The target is a DUF2764 domain-containing protein from Paraglaciecola sp. MB-3u-78.

Target sequence: MKGIDEYVSLMSSLPSTERLFLAKLTPISRLRLEQRLKQLNEQDLRTLRQVESVLNWSMQNLAFSDQQLIKHAKMVFVGLQSETLKTLVRDKMELRTCVAALRHRAQGENAPDNLNWGFGRWVSHINRNWNETHFALETVFPWLPQAKGFMDNKDAEGMERFILDHAFKQLQRSVNQHYFDLEAVIIYVLKWSIVDRTTGYNIEAAKIRFTELVEQGLGDFEVA

Starting minibinder sequence: SKELIIRFLRHLIKLAYENIEELKKARKESSSYVDRNDKERSEDENYLAIAYIEMLIEEVKAQ

Co-folded model of the target and the binder:
Amino acid sequence: MKGIDEYVSLMSSLPSTERLFLAKLTPISRLRLEQRLKQLNEQDLRTLRQVESVLNWSMQNLAFSDQQLIKHAKMVFVGLQSETLKTLVRDKMELRTCVAALRHRAQGENAPDNLNWGFGRWVSHINRNWNETHFALETVFPWLPQAKGFMDNKDAEGMERFILDHAFKQLQRSVNQHYFDLEAVIIYVLKWSIVDRTTGYNIEAAKIRFTELVEQGLGDFEVA
Amino acid sequence: SKELIIRFLRHLIKLAYENIEELKKARKESSSYVDRNDKERSEDENYLAIAYIEMLIEEVKAQ
């Protein structure tokens, strides 16, 4: 029966999503993950690959120009049947649009005079509000001020970590109604890709926090 | 000594868990998306440090 429980066996074979975040490395290799994904029927596998082609965080889509990626994302969006997957594509592409707008403005470019440079509901609004600090979108996208902060400080690594952390949290929120269906499988794969991309950052963050804990602990140890 | 190093590392794990609990309380009380997100990130960094320290403890034991 297609629907809510179609992929119980597949999902049961995967390490938990909590372990994905808390582990230093992905708890399952890409090769082993692909072996599990063979349980998908052909149509569902095609859907996974289409969503990955827009949202894959560990595989950069370097074959597409920005305009080609936007066109491709629009085609994938229209072809999706799942409102959950449509929301994921739209949210990621709208985030990309806002970040692109921040970068173009930071480079001294004028407001765009067309709608083809971005994806989603806010392109025209950004054009009209180009000179507002956050395009007058900070109530819609509360993350915009922080993203602009990373850009202003020229902190590319911080920006990437921020975007990946934000994307992971969006995926976490989307999972609350999908446990054993196709959407659950796809959300798992997308989360896996983010963890894979962030592994080096996670190790570095762990070492930095460890150093801070050592300083804290030496203070306590010496006082006592 | 090996035992002293391991005791210190376990003390750091205890401190990291205490930091996590403080951050959870502060995040629960925050009305700012940016502030809650920053606190959640700091919680995660403490969990990552715990995992790193646990690896170090095993390395010390193996010496």

All structures and changes in binding described here are a computer model's predictions, not experimental observations.

What happens with asparagine in place of Asp44, a residue of the binder's second helix that grazes target Phe21?

Prediction: Predicted affinity is about the same, so the starting design remains the reference, the best design so far. Asn44 makes no steady contact, although binder Tyr33 now meets target Gln146. The negative charge at position 44 seems dispensable.

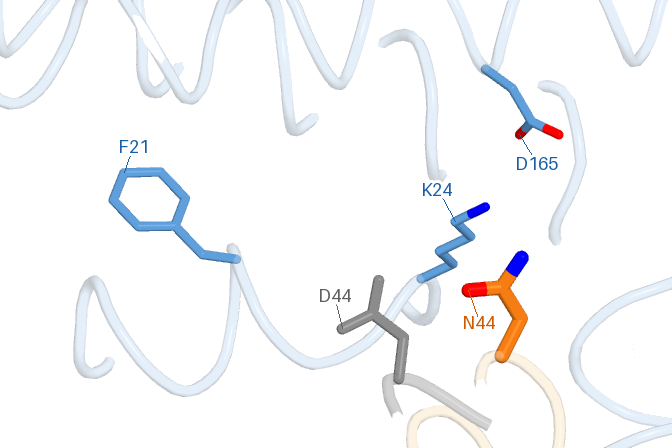
Asparagine in place of Asp44 near target Phe21, Lys24 and Asp165, with the old side chain gray, the new one orange and target residues blue. Here and below, any dashes link polar atoms that lie close in one sampled model; a bond that most other predictions lack is treated as absent in the text.

How does the binder fare with arginine in place of the same Asp44?

Prediction: Again predicted affinity hardly moves, and the reference stays. Arg44 rests against target Phe21 but brings its positive charge close to target Arg161, so repulsion may cancel the added contact.

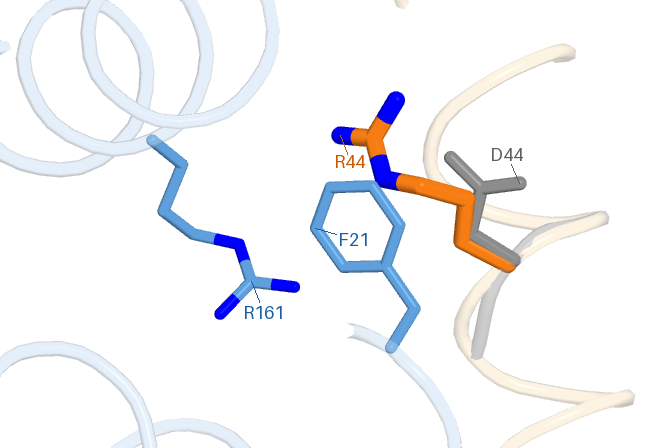
Arginine in place of Asp44 near target Phe21 and Arg161, with the old binder overlaid on the new pose.

Binder Asn37, in the second helix, brushes target Gln146 and Lys169. What does tyrosine in its place do?

Prediction: Predicted affinity is higher, and this variant becomes the reference. Tyr37 lies against target Gln146, Phe150 and Phe162, while binder Val34 gains contact with Gln146 and binder Glu45 with target Arg209. The large ring probably covers an aromatic patch that asparagine cannot reach.

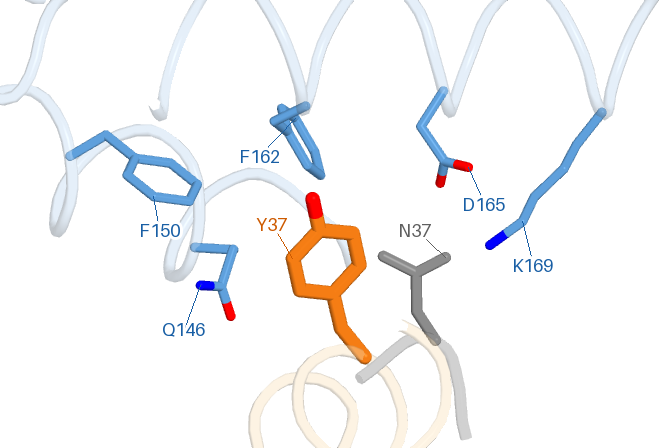
Tyrosine in place of Asn37, with target Gln146, Phe150, Phe162, Asp165 and Lys169.

What follows from leucine in place of binder Tyr37, whose ring meets target Gln146, Phe150 and Phe162?

Prediction: The variant has lower predicted affinity, so tyrosine stays. Leu37 only skims Gln146 and Phe162 and misses Phe150, suggesting that hydrophobicity alone is not enough.

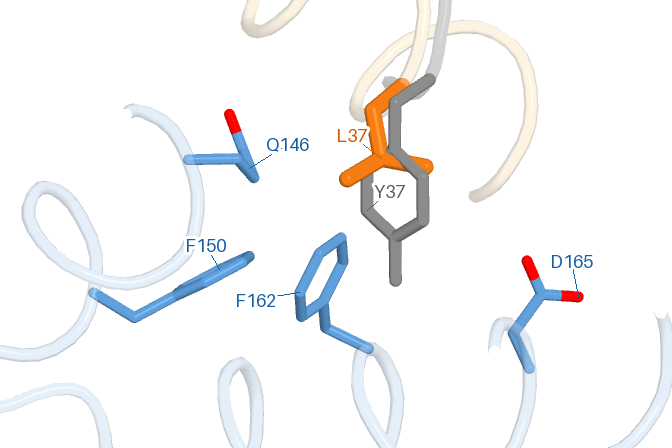
Leucine in place of Tyr37, with target Gln146, Phe150, Phe162 and Asp165.

And what about valine in place of the same Tyr37?

Prediction: Predicted affinity is lower here too, and the variant is dropped. Val37 reaches only target Phe150, and binder Glu45 no longer nestles against target Arg209. Both aliphatic side chains seem to lack the breadth to span this patch.

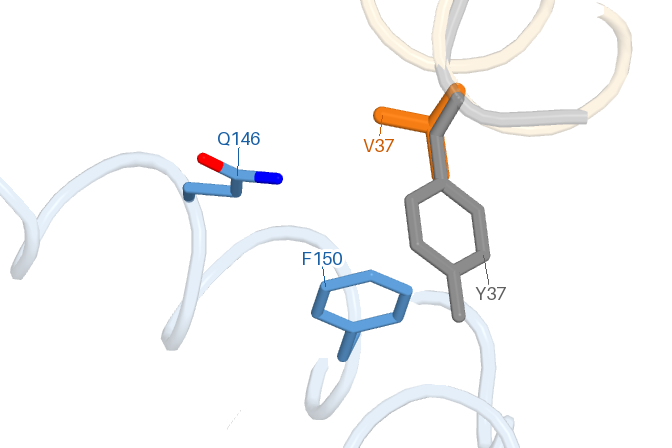
Valine in place of Tyr37 near target Gln146 and Phe150, with the old binder overlaid on the new pose.

In the binder's first helix, His11 hydrogen-bonds to target Asp220 and leans on target Phe221. What is the effect of isoleucine in its place?

Prediction: There is little change in predicted affinity, and His11 stays. Ile11 keeps the Phe221 contact without the hydrogen bond. Binder Leu4 and Arg7 lose touch with Phe221, and Leu4 also with target Val223, so this end of the interface appears forgiving.

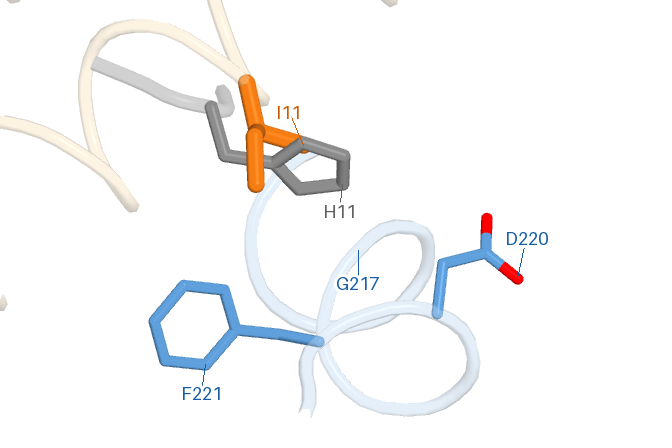
Isoleucine in place of His11, with target Gly217, Asp220 and Phe221.

Along the binder's second helix, Arg41 lies against the like-charged target Arg161, Asn46 against target Arg209, Tyr47 against target Leu22, and Leu48 against target Asn202 and Ala206. What happens with asparagine in place of Arg41, leucine in place of Asn46, aspartate in place of Tyr47 and glutamine in place of Leu48?

Prediction: Together they give lower predicted affinity, and none is kept. Asn41 and Asp47 only graze their former partners, and both Gln48 and binder Tyr52 lose Ala206. Leu46 adds target Leu213, and new contacts elsewhere include a salt bridge from binder Glu45 to Arg161. Lost nonpolar contact may outweigh these gains, but no one substitution can be blamed.

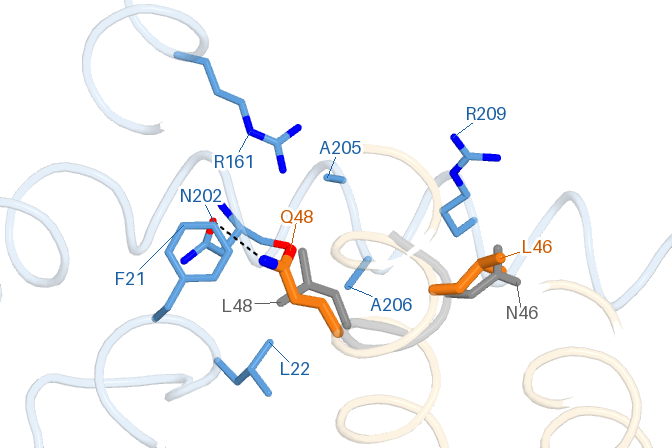
Glutamine in place of Leu48 and leucine in place of Asn46, with target residues including Asn202, Ala206 and Arg209.

What does aspartate in place of binder Asn46, beside target Arg209, do alone?

Prediction: Predicted affinity holds roughly level, leaving the reference unchanged. Asp46 forms a salt bridge with Arg209, while binder Arg7 loses its contacts with target Phe221 and the backbone of target Glu222. A new charge pair need not bring a net gain.

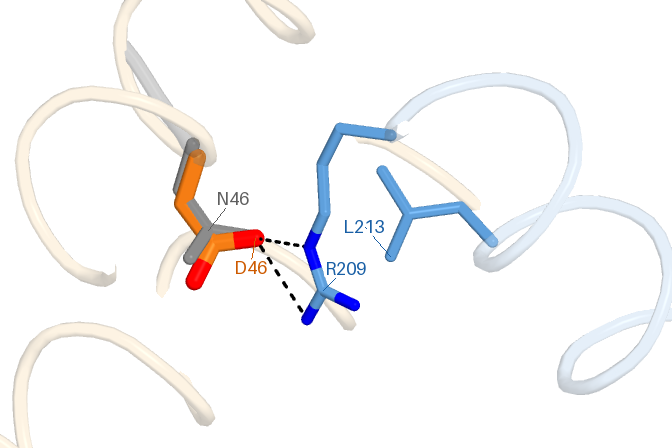
Aspartate in place of Asn46, with target Arg209 and Leu213.

Binder Asp35, in the second helix, has no steady target contact. What comes of glutamate in its place?

Prediction: The reference stays, as predicted affinity is essentially unchanged. Glu35 keeps the same charge and likewise finds no lasting partner.

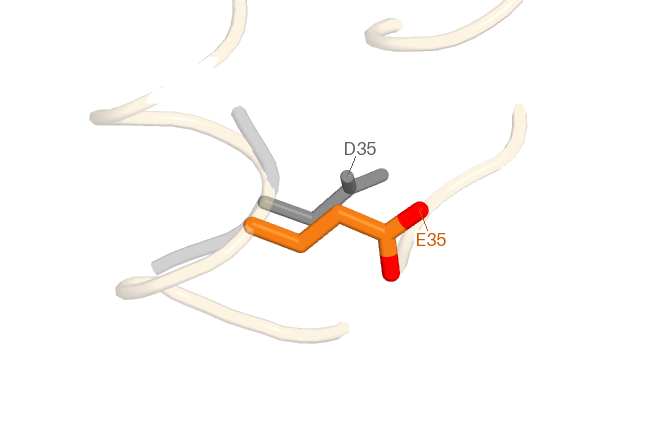
Glutamate in place of Asp35, with no target residue close enough to draw.

In the binder's first helix, Phe8 meets target Val214, Gly217, Leu218 and Phe221, and Leu15 meets target Gln216. In its second, Tyr52 covers target Ala206, Lys207 and Phe210. How does a variant fare with arginine in place of Phe8, asparagine in place of Leu15 and tryptophan in place of Tyr52?

Prediction: Predicted affinity is far lower, and the variant is discarded. The model cannot place the binder reliably, so its contacts are unknown. A charge on a nonpolar surface, a lost leucine contact and an oversized ring are all plausible causes.

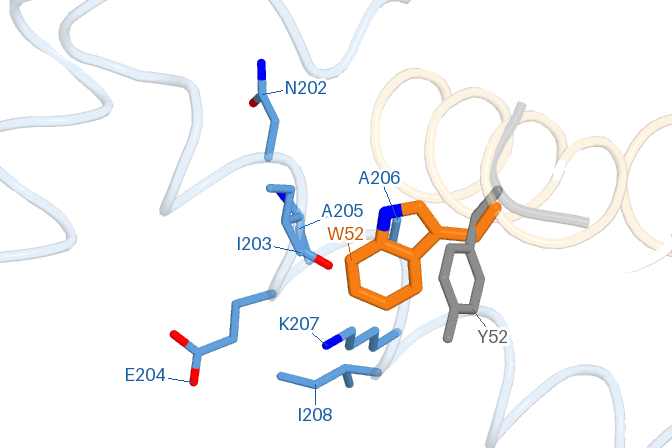
Tryptophan in place of Tyr52, overlaid on the earlier design's pose, with target residues including Ala206 and Lys207.

Three residues of the binder's second helix face target Arg209: Ser42 hydrogen-bonds to it, Glu45 forms a salt bridge, and Asn46 rests against it. What happens with alanine in place of Ser42, aspartate in place of Glu45 and aspartate in place of Asn46?

Prediction: The combination has higher predicted affinity and becomes the reference. Ala42 has no steady contact, Asp45 pairs with target Arg161, and Asp46 takes over the bridge to Arg209. Giving each arginine its own acidic partner may be what helps, since Asp46 alone made little difference.

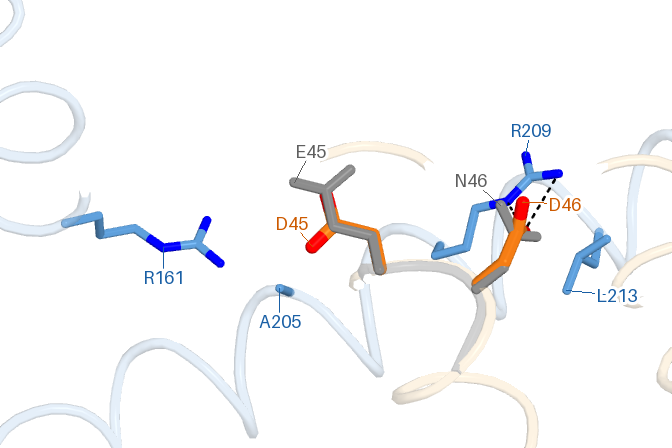
Aspartate in place of both Glu45 and Asn46, with target Arg161, Ala205, Arg209 and Leu213.

On that same helix, Val34 touches target Pro145 and Gln146, Ala42 has no steady partner, Asp44 touches target Phe21 near the like-charged target Asp165, and Leu48 meets target Phe21, Asn202 and Ala206. What results from asparagine in place of Val34, serine in place of Ala42, lysine in place of Asp44 and phenylalanine in place of Leu48?

Prediction: This set leaves predicted affinity much lower and is not kept. Asn34 loses Pro145, Ser42 regains no hydrogen bond, and neither Lys44 nor Phe48 touches Phe21. Lys44 pairs with Asp165 but sits near the positive target Lys169. Poorer nonpolar fit may contribute, though the substitutions cannot be separated.

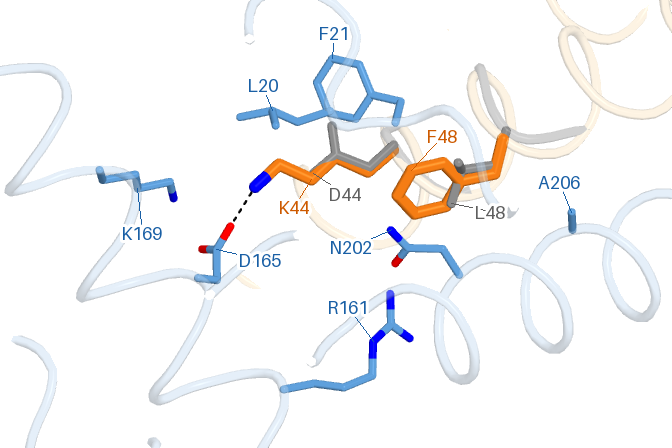
Phenylalanine in place of Leu48 and lysine in place of Asp44, with target residues including Phe21, Asp165, Lys169 and Ala206.

Binder Glu21, in the first helix, has no steady target contact. What does alanine in its place do?

Prediction: Predicted affinity stays much as it was, and so does the reference. Ala21 also sits clear of the target, which probably explains the tolerance.

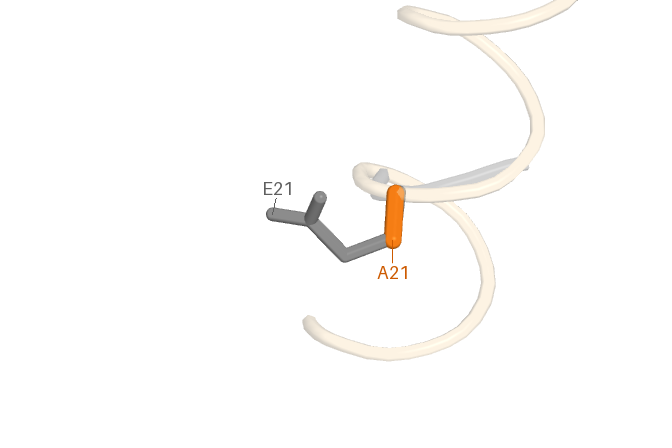
Alanine in place of Glu21, with no target residue close enough to draw.

Binder Glu21 and the second-helix residues Asp35, Lys39 and Met55 all lack steady target contacts. What happens with alanine in place of Glu21, glutamate in place of Asp35, leucine in place of Lys39 and glutamate in place of Met55?

Prediction: With all four, predicted affinity is higher, making this the reference. Only Glu55 reaches the target, forming a salt bridge with Lys24. Other contacts shift, with binder Asp45 settling against target Arg209 and binder Arg41 no longer pressing on target Arg161. Ala21 and Glu35 were each neutral alone, so the new bridge is a likely contributor, but an effect of Leu39 or the combination cannot be excluded.

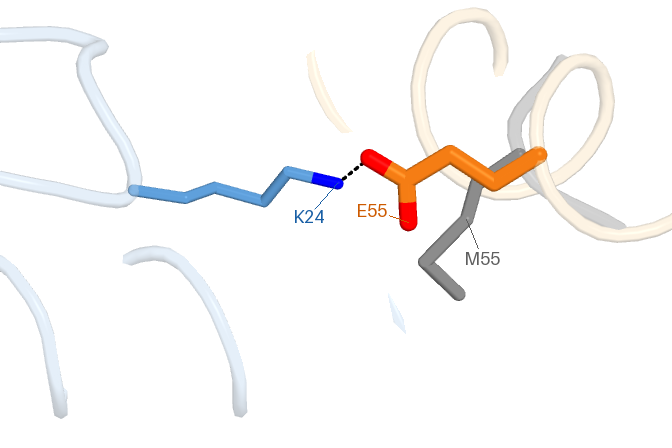
Glutamate in place of Met55, with target Lys24.

In the binder's second helix, Val34 meets target Pro145 and Gln146, Leu48 meets target Leu22, Asn202 and Ala206, and Tyr52 meets target Ala206, Lys207 and Phe210. What follows from leucine in place of Val34, valine in place of Leu48 and phenylalanine in place of Tyr52?

Prediction: Predicted affinity is far lower, so the reference stands. Leu34 loses Pro145, Val48 loses Leu22 and Phe52 loses Lys207. Binder Tyr47 picks up Leu22, but binder Asp38 loses its hydrogen bond to Gln146, and Asp45 its contact with target Arg209. Even conservative substitutions seem able, together, to spoil a close fit.

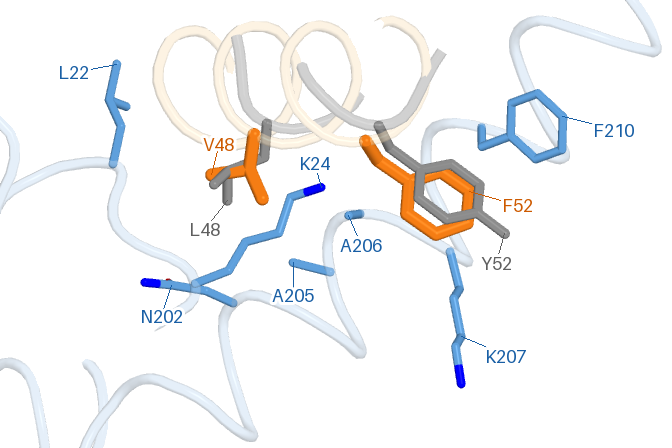
Valine in place of Leu48 and phenylalanine in place of Tyr52, with target residues including Leu22, Ala206, Lys207 and Phe210.

In the binder's first helix, Arg7 touches target Phe221 and Leu12 touches target Phe210, Leu213 and Val214. In its second, Asp46 pairs with target Arg209. What is the effect of glutamate in place of Arg7, valine in place of Leu12 and glutamate in place of Asp46?

Prediction: The variant roughly matches the reference in predicted affinity and is not adopted. Glu7 and Glu46 preserve the old contacts, while Val12 keeps only Leu213. The contacts do not explain why that loss is tolerated.

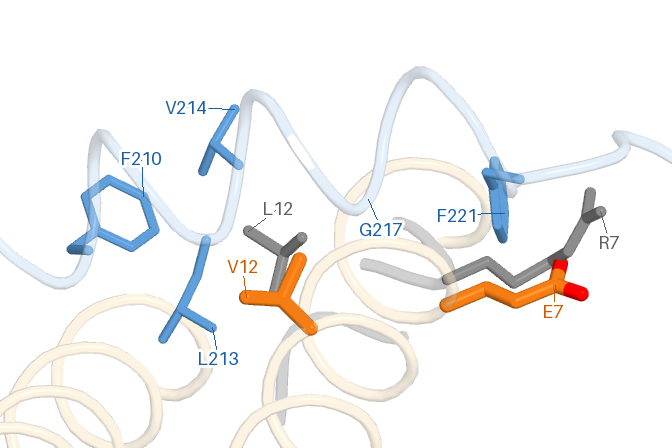
Valine in place of Leu12 and glutamate in place of Arg7, with target Phe210, Leu213, Val214, Gly217 and Phe221.

Binder Glu40, in the second helix, forms a salt bridge with target Lys169 and lies near the like-charged target Asp165. What does leucine in its place do?

Prediction: Predicted affinity is much lower, and Glu40 stays. Leu40 has no steady contact, binder Tyr33 loses target Gln146, and binder Arg41 loses its salt bridge to Asp165. The glutamate probably helps hold this stretch of helix in position, which is worth more than relieving the repulsion.

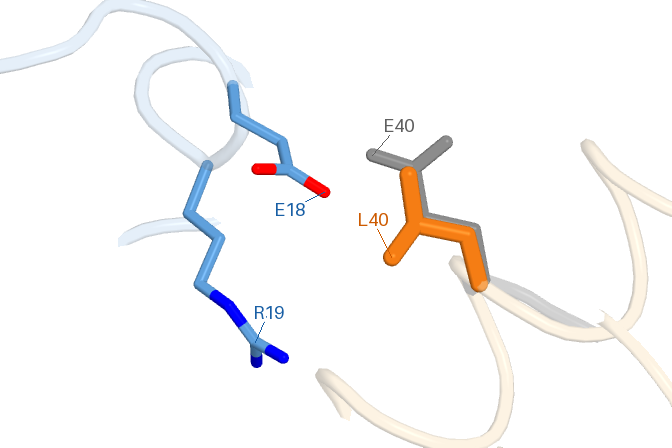
Leucine in place of Glu40 near target Glu18 and Arg19, with the old binder overlaid on the new pose.

In the binder's second helix, Ala49 sits against target Arg209, Tyr52 against target Ala206, Lys207 and Phe210, and Glu55 pairs with target Lys24. What happens with tryptophan in place of Ala49, tryptophan in place of Tyr52 and glutamine in place of Glu55?

Prediction: The variant is set aside, its predicted affinity far lower. No dependable binding arrangement emerges. Two bulky rings may crowd the target helix, and neutral glutamine cannot form a salt bridge, but their separate effects are unknown.

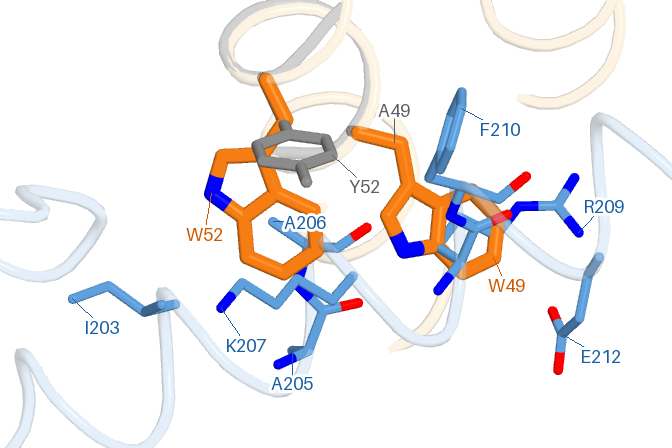
Tryptophan in place of both Ala49 and Tyr52, overlaid on the earlier design's pose, with target residues including Ala206, Arg209 and Phe210.

The best design overall carries Ala21, Glu35, Tyr37, Leu39, Ala42, Asp45, Asp46 and Glu55. Its predicted affinity is far higher than that of the starting design, and its interface is modelled with confidence.

Final sequence: SKELIIRFLRHLIKLAYENIAELKKARKESSSYVERYDLERAEDDDYLAIAYIEELIEEVKAQ

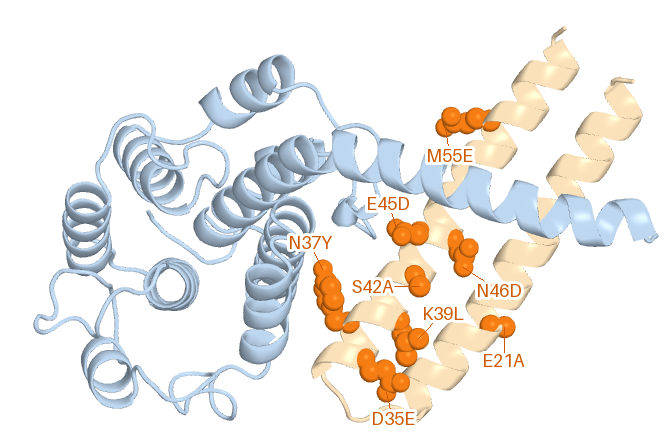
The final complex, with the target pale blue, the binder pale orange and side chains that differ from the start as orange spheres.

For this target, the predictions favor a broad aromatic side chain, here tyrosine, at binder position 37 against target Gln146, Phe150 and Phe162. They also favor acidic residues facing the target's positive charges: most clearly Glu40 at Lys169 and, with support only from combined substitutions, Asp45 at Arg161, Asp46 at Arg209 and Glu55 at Lys24.

The modelled nonpolar core places binder Phe8, Leu9, Leu12, Ile53 and Leu56 on the target surface around Phe210, Leu213, Val214 and Leu218, though none was tested alone. Binder Val34, Leu48, Ala49 and Tyr52 look worth keeping, since every combination that altered one had lower predicted affinity. Binder positions 11, 21, 35 and 44 appear more tolerant. The predictions argue against leucine or valine at 37, leucine at 40 and, less certainly, a charge at 8 or tryptophan at 49 or 52.